# Nanobody variants against Rhizobiaceae ClpS

The target was the ATP-dependent Clp protease adapter protein ClpS from Rhizobiaceae.

Target sequence: MAEDIILKPKTITKPKLERPKLYKVILVNDDYTPREFVIMVLKAVFRMSEETGYRVMLTAHRLGTSVVVVCARDIAETKSKEAMDLAKEAGFPLMFTTEPEE

Starting nanobody sequence: EVKLVESGGGLVQPGGSLRLSCAASGGITFFYVAGWYRQTPGKQRDLVADIRYSGRANYGDSVKGRFTISRDNTKNTVYLQMNSLKPEDTAVYYCARGDSTAKVLGEEDYDYWGQGTQVTVSS

The two are predicted to dock like this:
């Protein structure tokens, strides 16, 4: 009977190894920011190659959004802000968002 | 491959002016940062000016107030207007371009360099 087990710990609860939470940085398409500027920001802030930046920009154009990078929350927020600050300085409404990776 | 081509150098008298241009070709996209550096024989390159996409510029101390860097993003071209030229401005001038977001730019922040154009300020 299980009454003797009251004093026994359950035999196994594997500790779940918790990964650090990661966040996606997402490029949001808009109709005002020139394509060349979007690619330039992707290269300068996110260190993309020109080819990768082009594909990310086109994905956002076609699908409305594109995942730029997955990283720690503080990095995702810092780089998103840096990218949007460049755009604001240049007069464009370019938007990046962050959300948790599931 | 990206190529940067400087133009507008030459011989000028003290007090004169020159305008350098730097165009890019070869499948290039726009770059976030650009700069002009100069070098005399036997010396390291010195910063003349740098500029960001927004037009925000930084100048070497010896050229402040005399030189103006600008960029035309629609033509993918960078300019250096040099006024009140002095003999000590004699050098080979190089343009450079890169994608760095560093607050203070150095030579390591540039991925592409031109071949240089000679500026000679002499009587």
């Amino acid at each position: 009977m299980a009454e003797d087990i009251i004093l026994k710990p359950k035999t196994i609860t594997k500790p779940k190894l918790e990964r650090p939470k990661l966040y996606k940085v997402i490029l949001v398409n808009d109709d005002y920011t020139p394509r060349e500027f979007v690619i330039m920001v992707l290269k300068a802030v996110f260190r993309m190659s020109e080819e990768t930046g082009y594909r990310v920009m086109l994905t956002a154009h076609r699908l409305g959004t594109s995942v730029v990078v997955v990283c720690a929350r503080d990095i995702a927020e810092t780089k998103s802000k840096e990218a949007m600050d460049l755009a604001k300085e240049a007069g464009f409404p370019l938007m990046f968002t962050t959300e948790p990776e599931e | 491959e990206v190529k940067l081509v400087e133009s507008g150098g030459g011989l000028v008298q003290p007090g004169g002016s020159l305008r350098l241009s730097c165009a890019a070709s070869g499948g290039i996209t726009f770059f976030y940062v650009a700069g002009w550096y100069r070098q005399t024989p036997g010396k390291q390159r010195d910063l003349v000016a740098d500029i960001r996409y927004s037009g925000r510029a930084n100048y070497g101390d010896s050229v402040k107030g005399r030189f103006t860097i600008s960029r035309d993003n629609t033509k993918n071209t960078v300019y250096l207007q040099m006024n009140s030229l002095k003999p000590e401005d004699t050098a080979v001038y190089y343009c450079a371009r890169g994608d760095s977001t560093a607050k203070v730019l150095g030579e390591e922040d540039y991925d592409y360099w031109g071949q240089g154009t000679q500026v000679t300020v002499s009587s």

All structures and binding effects here were computed rather than measured, and may be mistaken.

## The CDR1 and CDR2 contacts

The binder with p.Phe30Val (CDR1, numbered sequentially along the chain) was predicted to outbind the starting design and became the current lead. Phe30 had rested against target Glu36, while valine also reached Met40, suggesting that a compact side chain fitted better. Elsewhere, binder Ile28 gained contact with target Glu50, and binder Thr29 and Ser54 lost their hydrogen bonds to target Glu50 and Glu89, respectively.

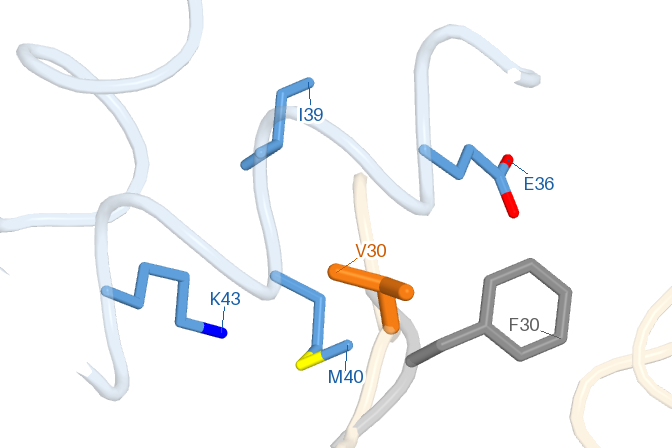
The p.Phe30Val swap, with the old side chain gray, the new one orange, and target Glu36, Ile39, Met40 and Lys43 blue. The close-ups each come from a single predicted structure, whose polar contacts are dashed; the text goes by what most predictions agree on, which may be fewer bonds.

For p.Tyr32Lys, predicted binding deteriorated sharply relative to the current lead. The CDR1 tyrosine had lain against target Met40 and Leu86, and the lysine variant could not be placed reliably. A charged, flexible chain was probably a poor partner for these nonpolar residues.

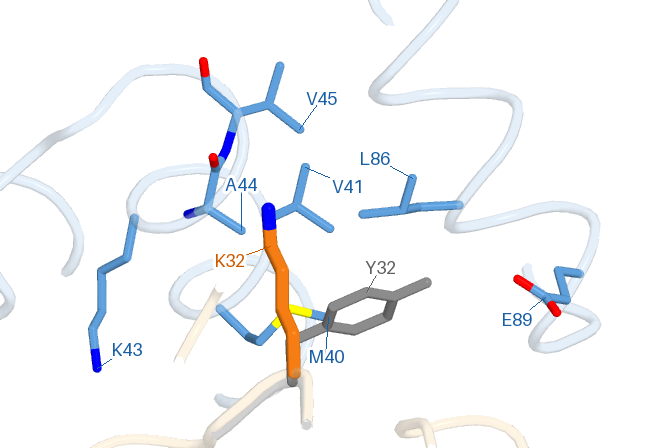
The p.Tyr32Lys variant laid onto the earlier pose, near target Met40, Leu86 and Glu89.

Modelled affinity following p.Tyr53Ile fell far below that of the current lead. The CDR2 ring had met target Phe37 and Ala90, whereas isoleucine gave no dependable binding geometry. Hydrophobicity alone seemed insufficient here.

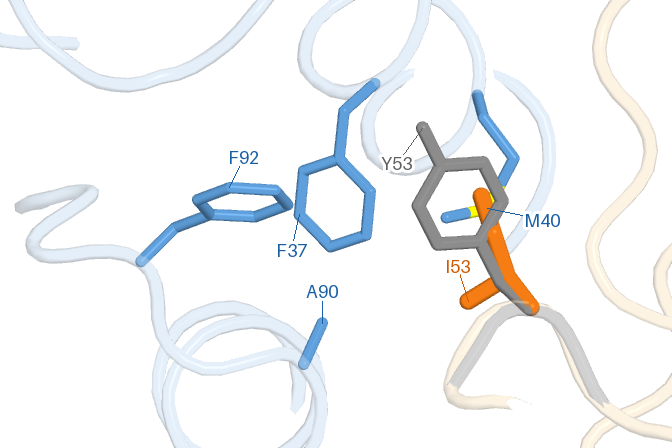
The p.Tyr53Ile variant laid onto the earlier pose, near target Phe37, Met40 and Ala90.

The variant with p.Ser54Asn + p.Arg97Ser was predicted to underperform the current lead badly, and its position on the target was uncertain. Ser54 in CDR2 had touched target Glu89, while Arg97 in CDR3 had no stable partner on ClpS. Either swap could have been responsible.

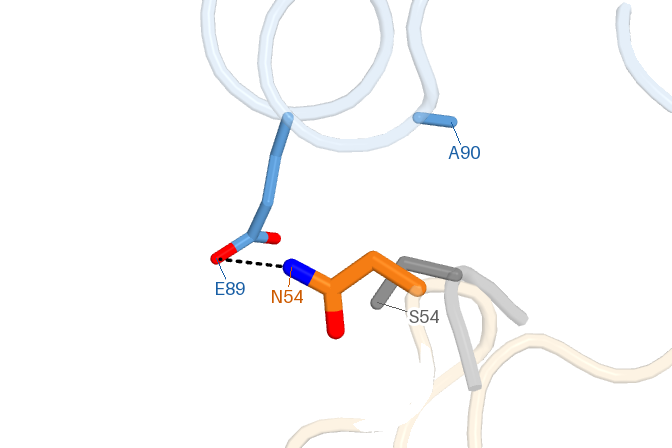
The p.Ser54Asn swap beside target Glu89 and Ala90.

With p.Val30Lys, computed binding deteriorated greatly. Valine had fitted against target Glu36 and Met40, but lysine yielded no convincing complex. Any attraction to the glutamate apparently failed to make up for the lost nonpolar fit.

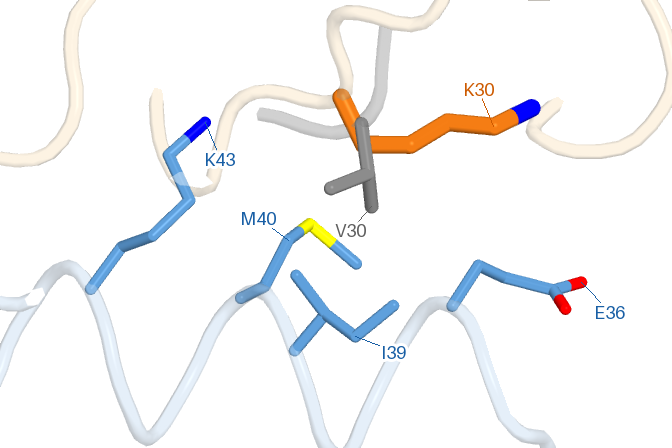
The p.Val30Lys swap beside target Glu36, Met40 and Lys43.

## CDR3 and its neighbouring loops

Predicted affinity decreased following p.Val30Ile + p.Thr101Val. Isoleucine kept the contacts with target Glu36 and Met40. In CDR3, Thr101 had touched target Ala44 and Leu86 and hydrogen-bonded to Glu82; valine, lacking a hydroxyl, retained only Ala44. That loss was a plausible cause, though neither swap was tested alone.

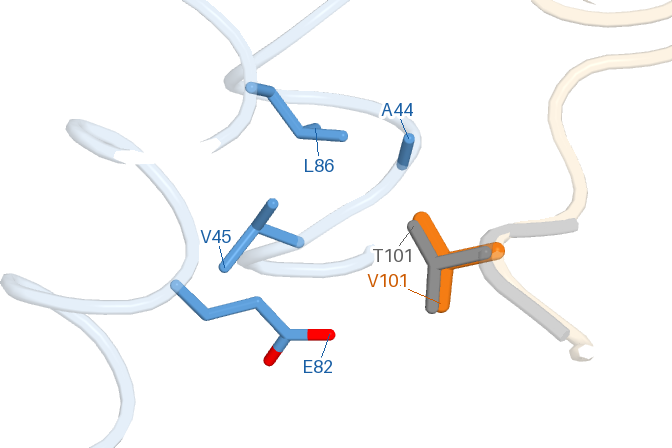
The p.Thr101Val swap beside target Ala44, Glu82 and Leu86.

The binder with p.Arg97Glu was expected to underperform the current lead. Neither side chain engaged the target consistently, so direct contacts did not explain the cost of this charge reversal.

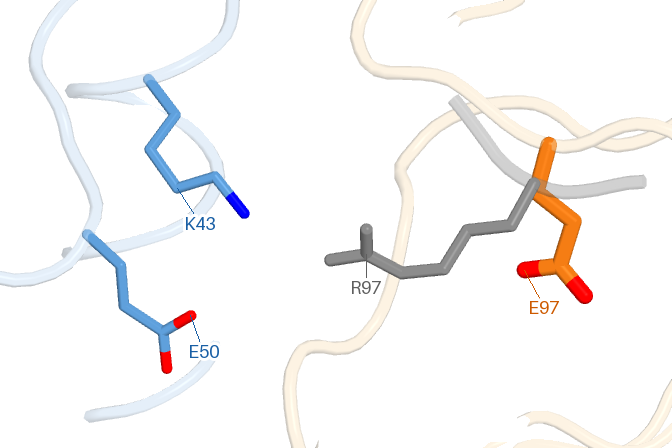
The p.Arg97Glu swap, shown with target Lys43 and Glu50.

For p.Val30Phe + p.Tyr32Phe, modelled binding deteriorated. Binder Phe30 still touched target Glu36 and Met40, while binder Phe32 kept target Leu86 but traded Met40 for Phe37. Phenylalanine had already ranked below valine at position 30, so the effect of removing the tyrosine hydroxyl remained unclear.

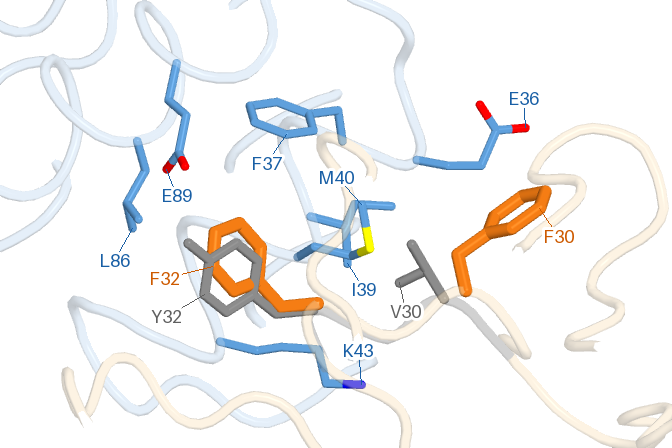
The p.Val30Phe + p.Tyr32Phe swaps beside target Glu36, Phe37, Met40 and Leu86.

Computed affinity dropped steeply following p.Val30Tyr + p.Arg52Leu, and no trustworthy arrangement emerged. Binder Val30 had contacted target Glu36 and Met40, and Arg52 in CDR2 had only grazed target Glu89. Extra bulk at position 30 may have hurt, as may the loss of a positive charge near the glutamate.

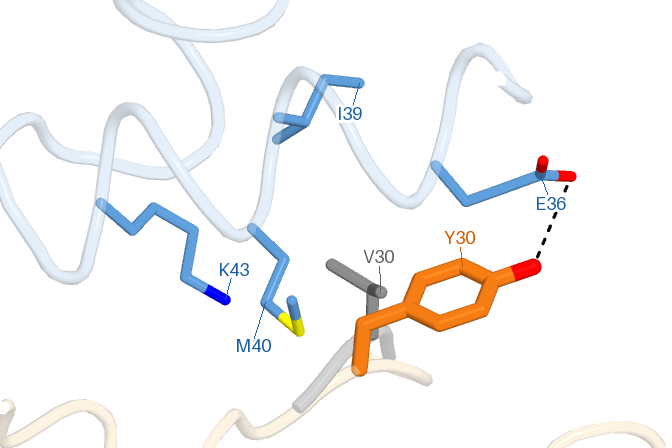
The p.Val30Tyr swap beside target Glu36, Ile39 and Met40.

## Binder position 28 and the surface around target Met40

The binder with p.Ile28Tyr + p.Asp99Ile was predicted to underperform the current lead. In CDR1, Ile28 had leaned on target Ile39 and Glu50, whereas tyrosine merely brushed Glu36. In CDR3, isoleucine gave up the salt bridge from Asp99 to target Lys43 and lay against Met40, Lys43 and Ala44. Either loss could have mattered.

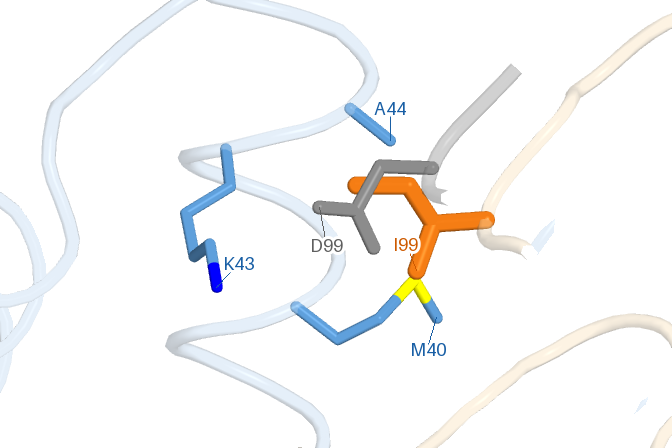
The p.Asp99Ile swap beside target Met40, Lys43 and Ala44.

With p.Ile28Met + p.Arg56Lys, predicted binding stayed about the same, and the swaps were not kept. Methionine added target Glu36 and Met40 to the Ile39 and Glu50 contacts, plus a backbone hydrogen bond to Glu50. In CDR2, lysine lost the salt bridge from Arg56 to target Glu89. A gain and a loss may have cancelled.

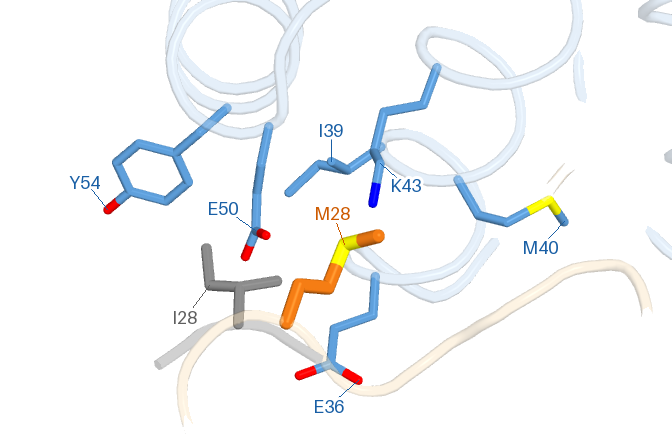
The p.Ile28Met swap beside target Glu36, Ile39, Met40 and Glu50.

Modelled affinity following p.Ile28Phe + p.Thr101Leu increased greatly, and this variant became the current lead. Binder Phe28 kept target Ile39 and Glu50 and spread across Glu36, Met40 and Lys43. Binder Leu101 lost the hydrogen bond to target Glu82 but nestled against Ala44, Val45, Glu82 and Leu86. Broader nonpolar coverage probably helped, although each swap's share was unknown.

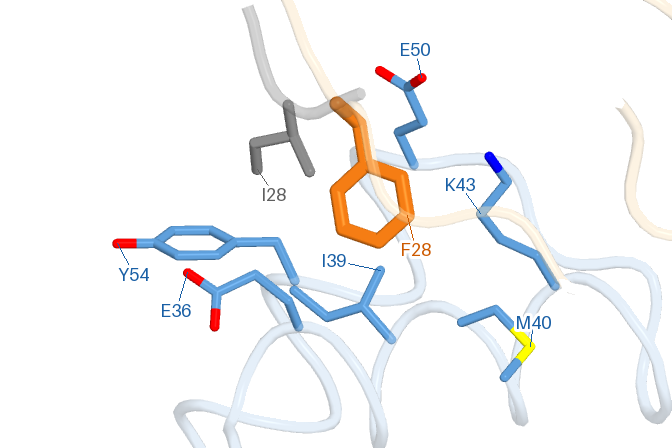
The p.Ile28Phe swap beside target Glu36, Ile39, Met40, Lys43 and Glu50.

The binder with p.Phe28Arg was predicted to fall far short of the current lead. Of the ring's contacts, arginine retained only target Glu50, and it brought a positive charge close to target Lys43. Lost packing and repulsion probably both contributed.

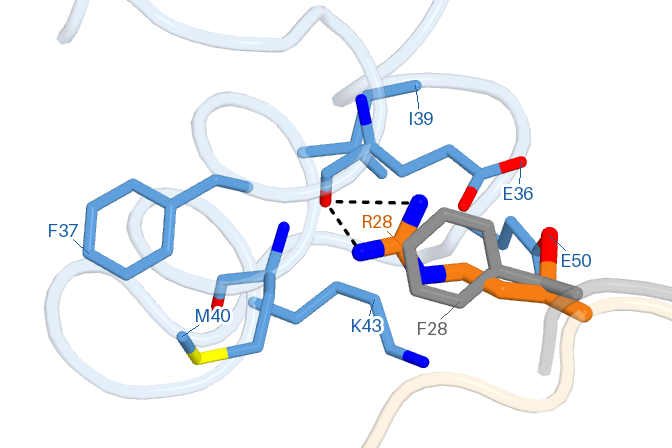
The p.Phe28Arg swap beside target Ile39, Lys43 and Glu50.

For p.Val30Leu + p.Phe31Gln, computed binding deteriorated severely, leaving no credible placement. In CDR1, Val30 had sat against target Glu36 and Met40, while Phe31 only skimmed Met40 and Lys43. Leucine may have fitted poorly, or Phe31 may have supported the loop's shape; the pair did not separate these possibilities.

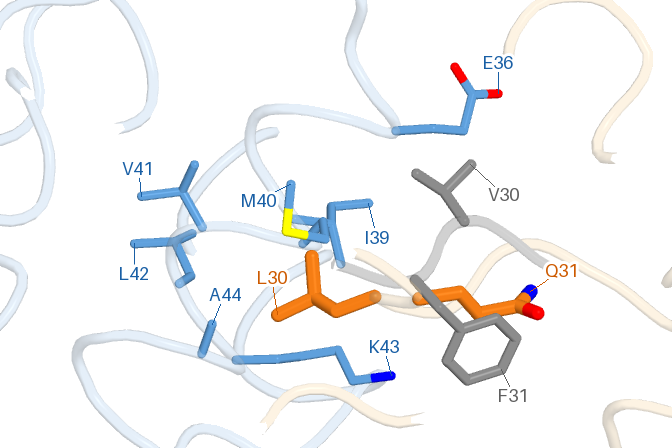
The p.Val30Leu + p.Phe31Gln variant laid onto the earlier pose, near target Glu36, Met40 and Lys43.

## CDR3 against target Lys43

Predicted affinity increased following p.Asp99Tyr, which was carried into the current lead. Aspartate had formed a salt bridge with target Lys43 and touched Ala44; tyrosine lay against both and reached Met40. A ring covering the methionine and the lysine's hydrocarbon stem seemed worth more than the charge pair. Binder Leu101 also lost contact with target Glu82.

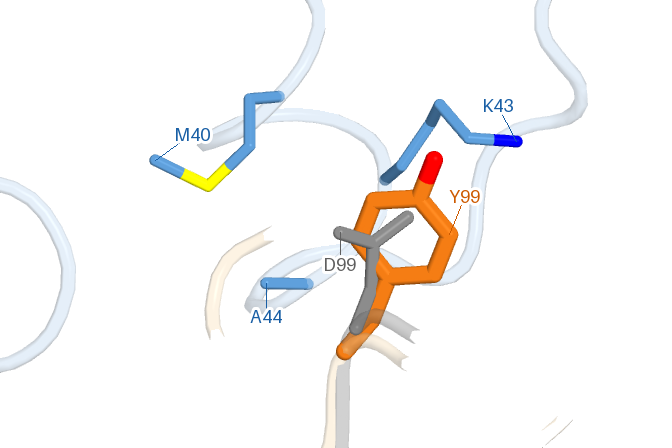
The p.Asp99Tyr swap beside target Met40, Lys43 and Ala44.

The binder with p.Tyr99Leu was expected to underperform the current lead by a wide margin. Leucine still met target Met40, Lys43 and Ala44, though binder Phe28 lost target Glu36. Such similar contacts hardly explained so large a drop; the flat ring may simply have matched the surface better.

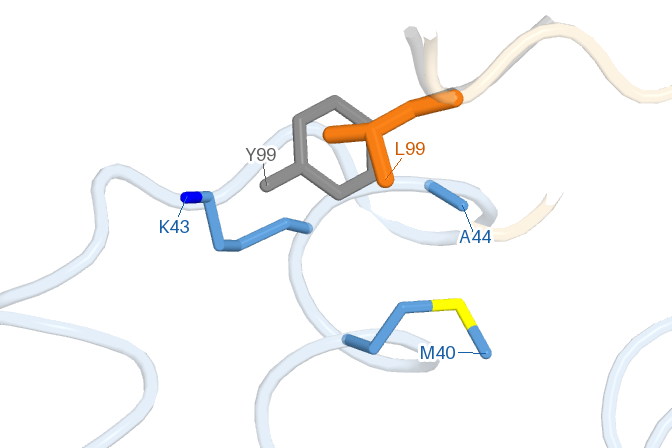
The p.Tyr99Leu swap beside target Met40, Lys43 and Ala44.

## The surface around target Phe37 and Glu89

With p.Ser54Phe, modelled binding deteriorated. Phenylalanine touched target Phe37, Glu89 and Ala90 but gave up serine's hydrogen bond to Glu89. Binder Arg56 also lost its salt bridge to that glutamate, and binder Tyr53 and Leu101 lost target Ala90 and Leu86, respectively. The bulky ring appeared to gain its contacts at the expense of others.

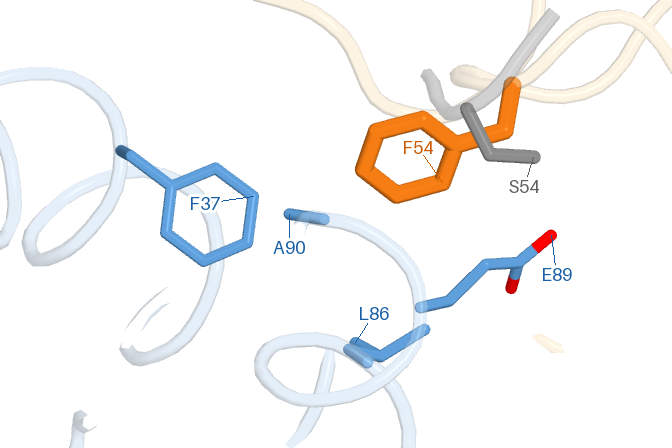
The p.Ser54Phe swap beside target Phe37, Glu89 and Ala90.

Computed affinity decreased sharply following p.Tyr53Leu. Tyrosine had spanned target Phe37, Met40 and Ala90, and the leucine variant had no well-defined binding mode. Together with the isoleucine result, this suggested that an aliphatic chain could not stand in for the tyrosine.

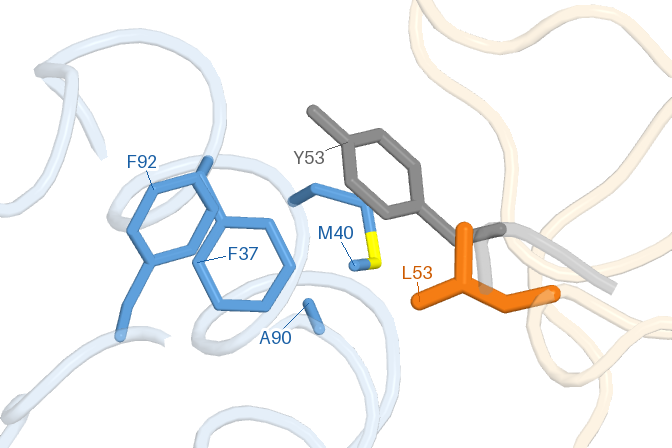
The p.Tyr53Leu swap beside target Phe37, Met40 and Ala90.

The binder with p.Tyr32Trp was predicted to trail the current lead by far and could not be positioned with confidence. In the current lead, Tyr32 touched target Met40 and Leu86 and hydrogen-bonded to Glu89. Tryptophan lacked the hydroxyl and was perhaps too large.

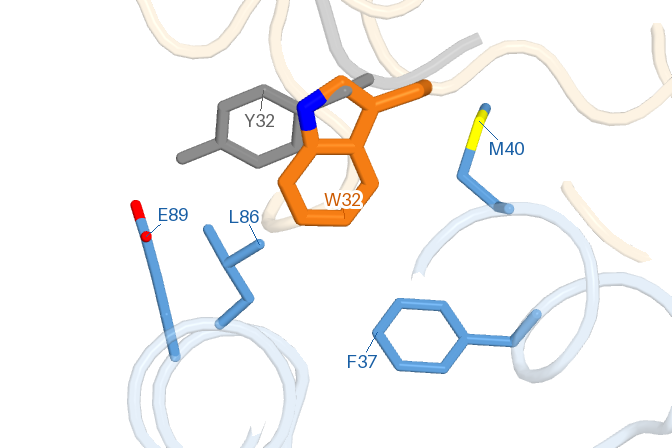
The p.Tyr32Trp swap beside target Met40, Leu86 and Glu89.

## The whole interface

The best design carried p.Ile28Phe + p.Phe30Val + p.Asp99Tyr + p.Thr101Leu. It was predicted to bind far better than the start, with a confidently modelled interface.

Final sequence: EVKLVESGGGLVQPGGSLRLSCAASGGFTVFYVAGWYRQTPGKQRDLVADIRYSGRANYGDSVKGRFTISRDNTKNTVYLQMNSLKPEDTAVYYCARGYSLAKVLGEEDYDYWGQGTQVTVSS

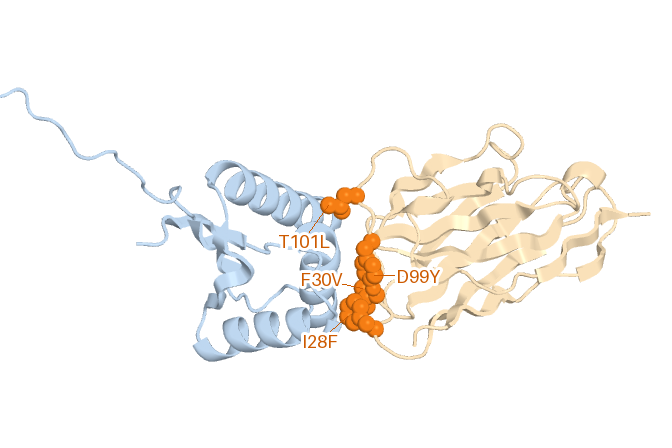
The final complex, with the target pale blue, the binder pale orange and the side chains that differ from the start as orange spheres.

The predictions favored broad nonpolar coverage of the ClpS helices, centred on target Met40. On the binder, that meant phenylalanine at 28, a compact valine at 30, tyrosines at 32, 53 and 99, and leucine at 101, although the swaps to Phe28 and Leu101 were only assessed together. The preferred polar contacts converged on target Glu89: hydrogen bonds from binder Tyr32 and the small Ser54, and a salt bridge from Arg56.

The predictions disfavored positive charges at binder positions 28, 30 and 32, aliphatic replacements for the tyrosines at 53 and 99, tryptophan at 32 and phenylalanine at 54. They also favored leaving binder Arg97 in place, even though it made no lasting contact with the target.